Side-chain changes in a minibinder for an archaeal universal stress protein

A binder at this site must satisfy the backbone groups of a β-strand while accommodating hydrophobic and positively charged side chains nearby. Each polar group it buries gives up contact with water and generally needs a replacement partner. The target is a universal stress protein from a Candidatus Jordarchaeia archaeon, and its sequence may represent one domain.

Target: MVYEEKLIQKILVAIDGSMYSDKVARYGEEIAKHHNAEITLIHVVEPPKIILPMSGMETTLPMAEIELTEKLATEMEKKAKKLLNQYKKEMENKGINAKILIERGNVSETILTIAEEEGYDLIIVGCRGLGNIKRFILGSVSDKISKHANCSVLIVR

Starting binder, 71 residues: SKKREFREKVVDKLLEKFEEDDIDPILVLINAPYEDEDGDYYVKVIYSVDPNNIKSLLYKYSDDVIEEVIQ

Predicted complex (target, then binder):
């Protein structure tokens, strides 16, 4: 059986606000233009666990932690929505069909699940989220996505 | 799954190759695995050290793109 090129119609572009976000978006645009494909810009919010520094205080901590975690998650989602809408607008100005998706959960697991369930043909991710790296080294998110996706993965450095 | 396990091996082998051969790519395309008539899995990998080679990554027509089929 001869390998055949798969049509690229739906592209999932992972944006995390790192130094790689612009490049990831730019390559997504180029591929979408060529294939006349649609783009979904995705950001996954993984809210931090909040430990209240209230020494010696007896309160109902589970409810307070839940409320504070929800406030932080909402603020993170608001910032993510603002960032993704900037990319979406830039893409629309170039004639690219783009939408945004903001999710909560584990980053790689959420992206992998959505890519499979919604039938994405290509996932575009940065090589790493943070750090000053001189060479091609995968971070935890890009490593898991590259290994576990059921579709094509483009890794950008 | 068998496809997932194969893909994982391909990625590990690819990263080893990049390190051993001192390859420092800026773009790596790892295609979905495919299965031949005999039940063997393959992955086509395309990578480049040139950020302006995106068309070559998708179209196979460039001197600056390295294409490998990993079995």
């Amino acid at each position: 059986m001869v390998y055949e090129e798969k049509l690229i119609q739906k592209i999932l572009v992972a944006i995390d606000g790192s130094m790689y976000s612009d490049k990831v978006a730019r390559y997504g645009e180029e591929i979408a233009k060529h294939h006349n494909a649609e783009i979904t810009l995705i950001h996954v919010v993984e809210p931090p666990k909040i430990i209240l520094p209230m020494s010696g205080m007896e309160t109902t901590l589970p409810m307070a932690e839940i409320e504070l975690t929800e406030k932080l998650a909402t603020e993170m989602e608001k910032k993510a929505k603002k960032l993704l809408n900037q990319y979406k607008k830039e893409m629309e100005n170039k004639g690219i069909n783009a939408k945004i998706l903001i999710e909560r959960g584990n980053v790689s697991e959420t992206i992998l699940t959505i890519a499979e369930e919604e039938g994405y043909d290509l996932i575009i991710v940065g090589c790493r989220g943070l750090g000053n790296i001189k060479r091609f080294i995968l971070g935890s998110v890009s490593d898991k996505i590259s290994k576990h996706a059921n579709c094509s993965v483009l890794i950008v450095r | 799954s068998k496809k997932r396990e194969f893909r994982e091996k391909v990625v590990d082998k690819l990263l080893e190759k990049f390190e051993e051969d001192d390859i420092d790519p800026i773009l790596v395309l790892i295609n979905a695995p495919y299965e031949d008539e005999d039940g063997d899995y393959y992955v086509k990998v395309i990578y480049s050290v040139d950020p302006n080679n995106i068309k070559s990554l998708l179209y196979k027509y460039s001197d600056d793109v390295i294409e490998e089929v990993i079995q």

None of these binders has been made or assayed, and all structures and binding effects are computed predictions.

In the starting model, the binder's first strand pairs with the target strand running through V153, I155 and R157. Its first helix lies against target F136, L138 and S146 to H148. Every change is made in the binder, on the best design so far.

Introduced together, R7M and K44Y give a predicted affinity that is severely compromised. Binder R7, in the first helix, originally hydrogen-bonds to the backbone of target S146, A149 and C151, while K44, in the third strand, rests against target Y3. The variant has no reliable bound arrangement. Methionine cannot donate those hydrogen bonds, a plausible cause, although K44Y may contribute.

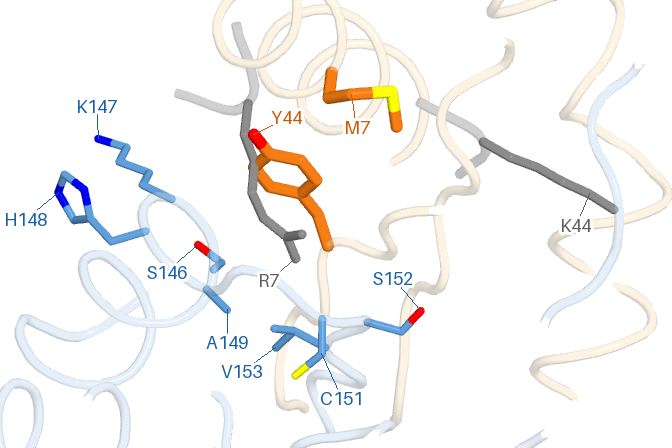
R7M and K44Y overlaid on the earlier pose near target S146, A149 and C151, with old side chains gray, new ones orange and target residues blue. These views use one predicted model apiece and draw its polar contacts as dashes; a bond that most other predictions lack is treated as absent in the text.

Per the model, binding after V11K and L15P moves sharply downward from the starting design. In the first helix, K11 keeps the valine's contacts with target S146 and K147, reaches L138 and forms a salt bridge to D143. Binder L15 had packed against target F136 and L138, whereas P15 only grazes F136. Lost hydrophobic contact and a helix disturbed by proline could outweigh the new ion pair, but neither change is tested alone.

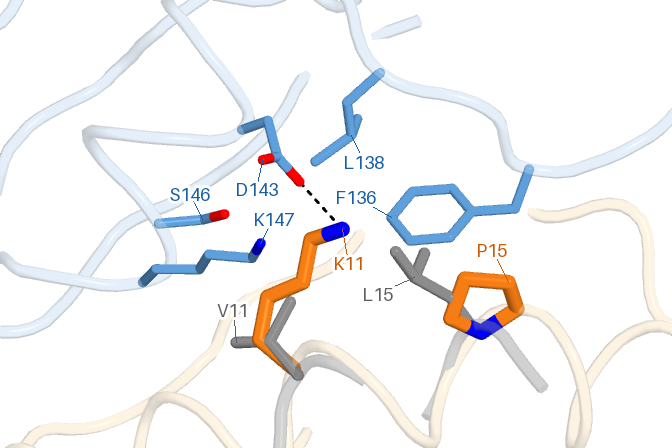
V11K and L15P with target F136, L138, D143, S146 and K147.

Predicted binding strength for the L58Y variant seems higher than for the starting design. Binder L58, in the fourth strand, lies against target I31, but the tyrosine has no lasting target contact. Binder P51 and I54 also lose contact with target Y27, while the backbone of binder I23 gains a hydrogen bond to target R135. These contacts do not readily explain the gain. L58Y is carried forward in the new best design so far.

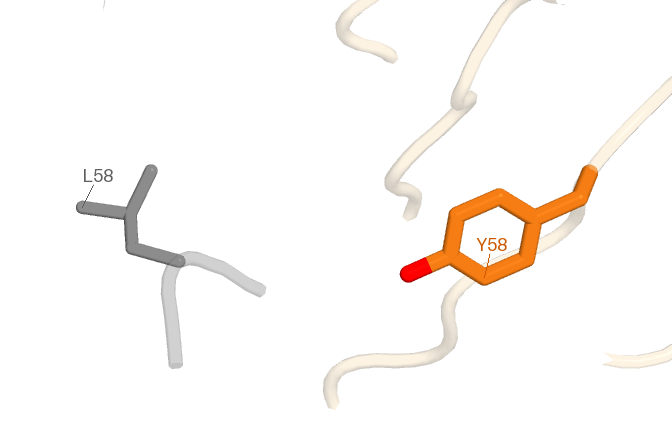
L58Y, with the old binder overlaid on the new pose and no target residue near enough to draw.

If E20D were made, predicted binding would probably be unaffected. Neither acidic side chain at this first-helix position engages the target consistently, so shortening it is expected to matter little. The bond from binder I23 to target R135 disappears, here and in most later designs, which suggests that it is marginal.

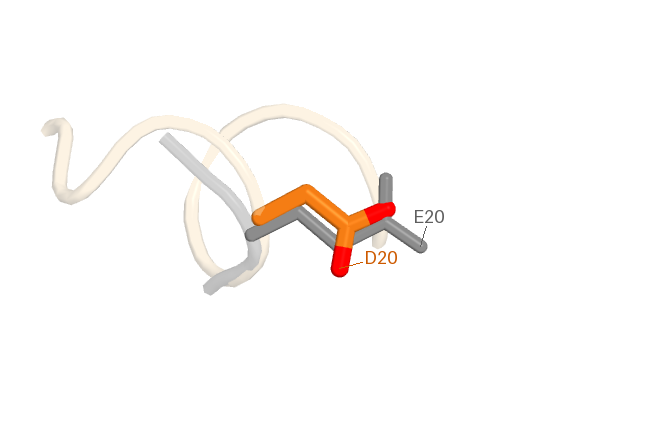
E20D, with no target residue close enough to be shown.

Introduced into the loop before the binder's first strand, D24N leaves computed affinity about the same. The aspartate's salt bridge to target R157 is lost. Asparagine keeps the contact with target R135 and the hydrogen bonds to R157 and the F136 backbone, and adds one to the K134 backbone. A neutral polar group therefore appears sufficient.

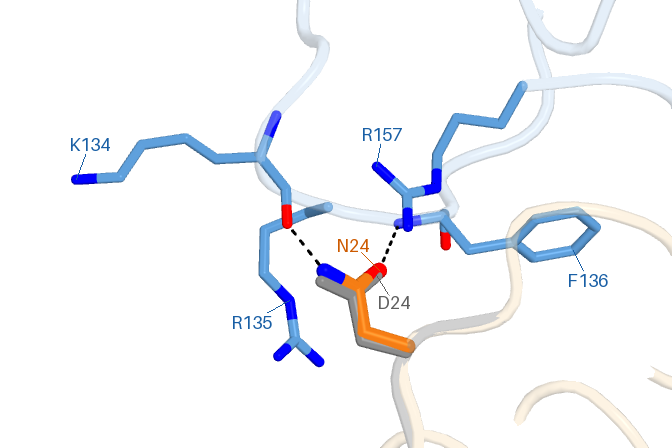
D24N beside target K134, R135, F136 and R157.

Modelled binding after R4Y moves neither up nor down relative to the best design so far. Near the start of the first helix, tyrosine lies against target H148 as arginine did, and also reaches N150. Neither the positive charge nor the extra contact seems to count for much.

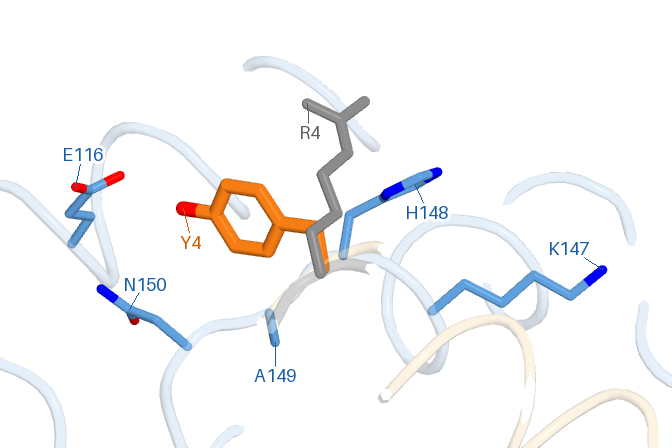
R4Y near target K147, H148 and N150.

The I26L variant seems level with the best design so far in predicted binding strength. Both residues join the binder's first strand to target R157 through a backbone-to-backbone hydrogen bond, which either side chain can leave intact.

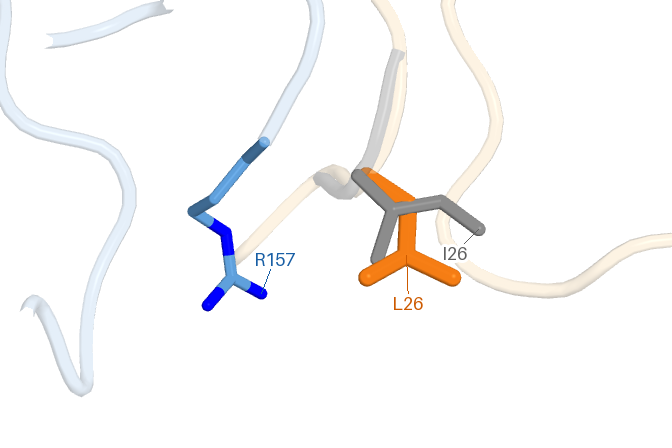
I26L next to target R157.

If V11Q and P25D were made, predicted binding would probably be greatly weakened. Binder Q11 hydrogen-bonds to target D143 and S146 and still touches K147, but neighboring binder D12 loses its salt bridge to K147. In the loop, P25 had packed against target F136 and accepted a backbone hydrogen bond from R157; D25 exchanges these for a salt bridge to target K23. As with V11K and L15P, a polar residue at position 11 accompanies lost packing on target F136, and either could be responsible.

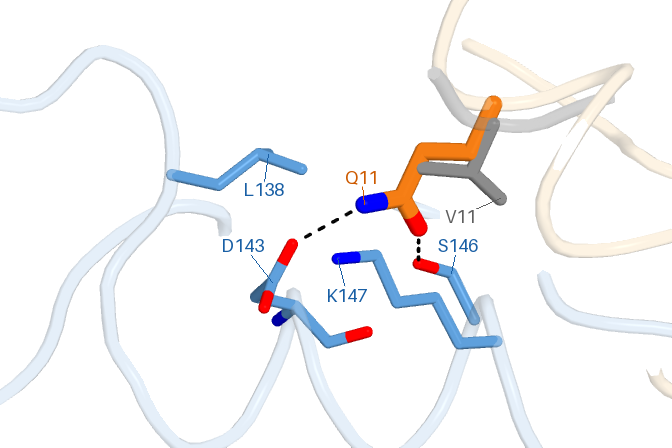
V11Q with target L138, D143, S146 and K147.

Introduced into the first strand, N31S gives a predicted affinity that is essentially conserved. The asparagine hydrogen-bonds to target S152, whereas the shorter serine only brushes target S152 and Y3. That hydrogen bond appears dispensable, perhaps because water can replace it.

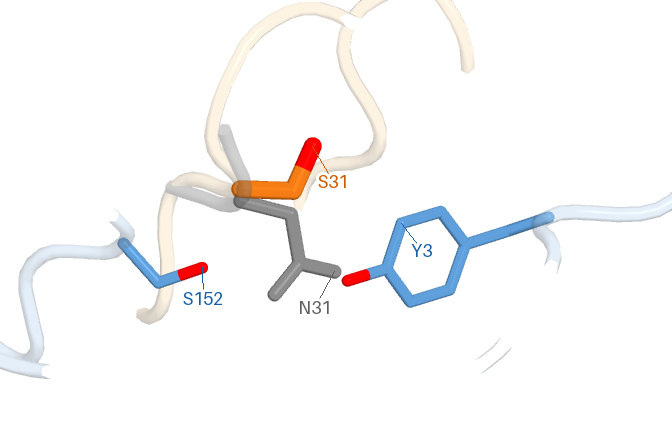
N31S near target Y3 and S152.

Per the model, binding after D24N and N52D stays close to that of the best design so far. Binder N24 again gives up the salt bridge to target R157 while keeping its other contacts with R135, F136 and R157. Loop position 52 has no persistent target contact as either residue, consistent with the added charge having little effect.

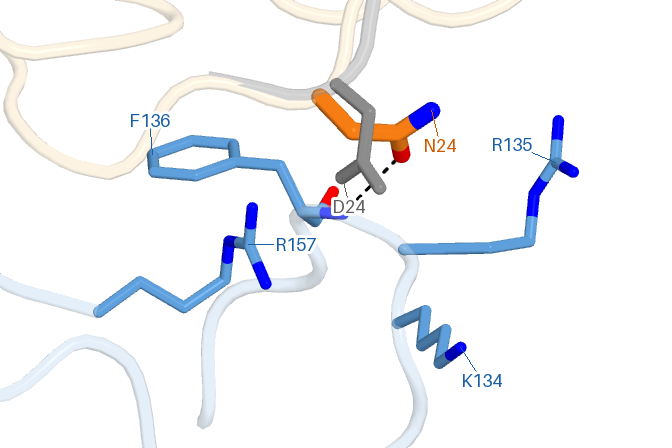
D24N with target K134, R135, F136 and R157.

Computed binding strength for the variant with L27I and L29Y seems on a par with the best design so far. In the first strand, I27 retains the leucine's contacts with target Y27 and V156. Binder Y29 keeps target L154 and extends to L122 and S152, while binder N31 loses its hydrogen bond to S152. This face of the strand evidently accepts a larger ring, without a net benefit from the pair.

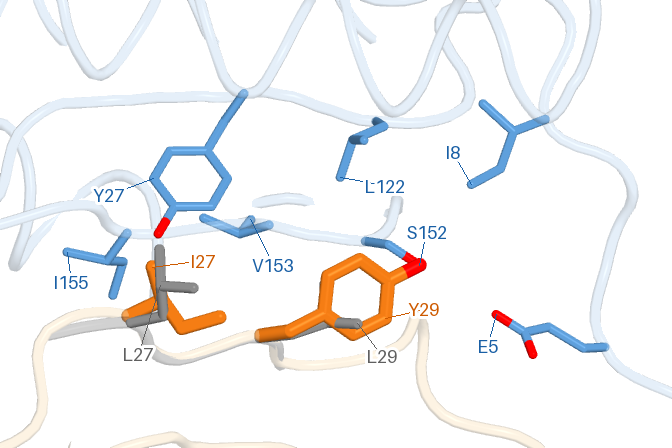
L27I and L29Y near target Y27, L122, S152 and I155.

If V10A and A32P were made, predicted binding would probably be improved. Position 10, in the first helix, has no stable target contact before or after. Just beyond the first strand, A32 touches target C151 and hydrogen-bonds to S152 through its backbone; P32 loses that bond and packs against both. Binder R7 picks up its hydrogen bond to the target A149 backbone but stops packing against S146. Proline may stiffen the loop and alanine may stabilize the helix, though their contributions cannot be separated. Both changes join L58Y in the best design so far.

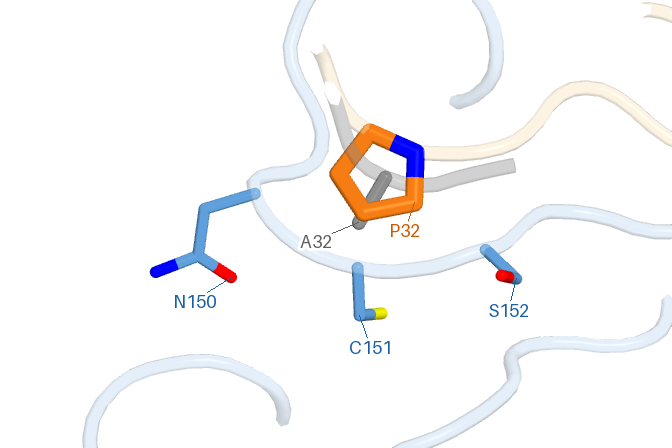
A32P beside target N150, C151 and S152.

Introduced into this updated binder, I26E leaves modelled affinity roughly unchanged. The backbone hydrogen bond to target R157 persists, and binder L27 gains contact with target L154. Glutamate forms no salt bridge despite the nearby arginine, supporting a mainly backbone role for position 26.

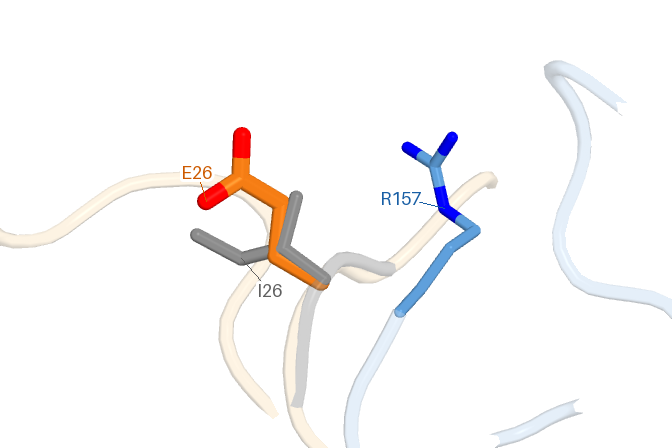
I26E alongside target R157.

Per the model, binding after R4K and I26E neither rises nor falls appreciably against the best design so far. Binder K4 barely reaches target K147 and H148, where arginine had rested against H148, and E26 behaves as it does alone. Close packing at position 4 thus seems optional.

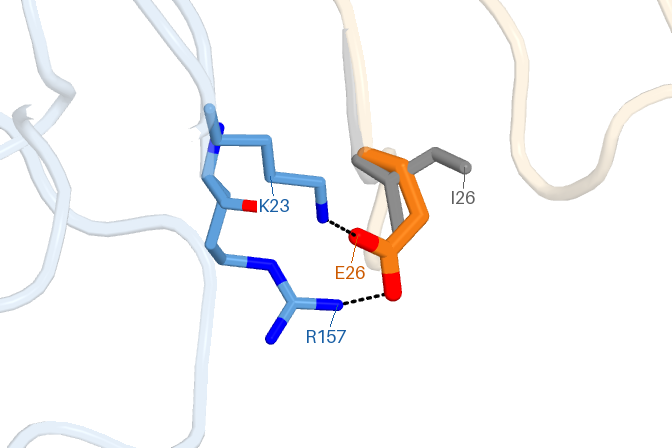
I26E with target K23 and R157.

Predicted binding strength for the variant with R4I and L27I seems level with the best design so far. Binder I4 maintains contact with target H148, while I27 keeps target Y27 but loses V156. Both positions apparently tolerate a branched hydrophobic side chain, even with somewhat less packing at position 27.

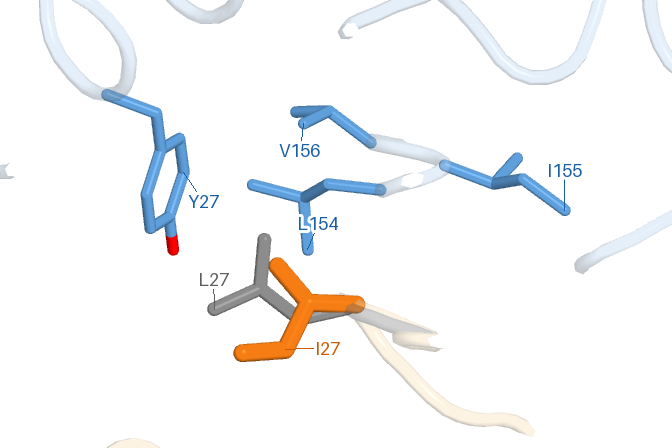
L27I near target Y27, L154, I155 and V156.

If R7Y and V28S were made, predicted binding would probably be severely compromised. Binder R7 had hydrogen-bonded to the backbone of target S146, A149 and C151, and V28, in the first strand, had packed against target F136 and I155 while pairing with the I155 backbone. The variant yields no dependable pose. Tyrosine cannot reproduce arginine's array of donors, and serine offers less hydrophobic surface and weaker strand preference than valine, so either change could account for the loss.

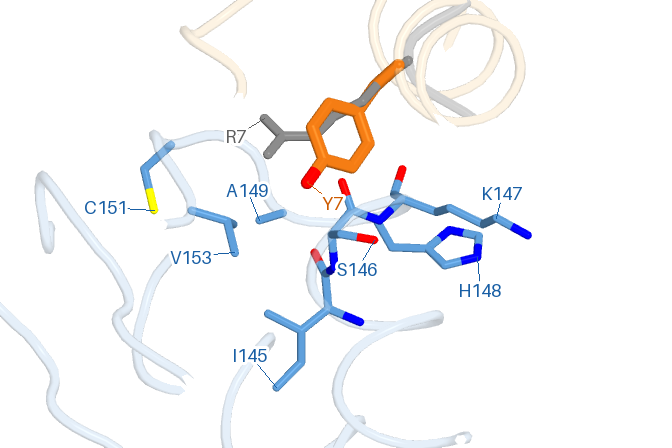
R7Y overlaid on the earlier pose near target S146, K147, A149 and C151.

The best design overall carries V10A, A32P and L58Y. It is predicted to bind far better than the starting design, with a confidently modelled interface.

Final binder: SKKREFREKAVDKLLEKFEEDDIDPILVLINPPYEDEDGDYYVKVIYSVDPNNIKSLYYKYSDDVIEEVIQ

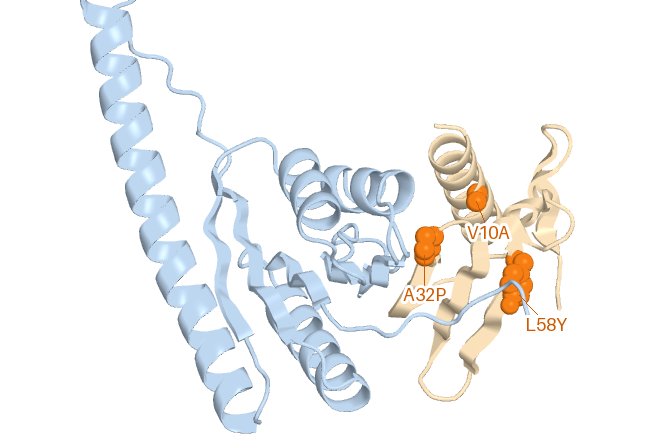
The final complex, with the target pale blue, the binder pale orange and the side chains changed from the start as orange spheres.

The predictions favor a binder whose I26, V28 and I30 backbones pair with target R157, I155 and V153, with hydrophobic side chains at binder positions 27 and 29. They favor arginine at position 7, facing the backbone of target S146, A149 and C151, and nonpolar L15, F18, P25 and V28 around target F136. Binder V11 and D12 meet target K147 through packing and a salt bridge. Tyrosine at 58 is favored, as is proline at 32 together with alanine at 10. Binder positions 4, 20, 26, 31 and 52 tolerate the substitutions tried, and position 24 accepts aspartate or asparagine.

The changes to avoid are replacement of R7, polar residues at positions 11, 25 or 28, and proline at 15, although each was tested only as part of a pair. New salt bridges do not compensate, in these predictions, when packing around target F136 is lost.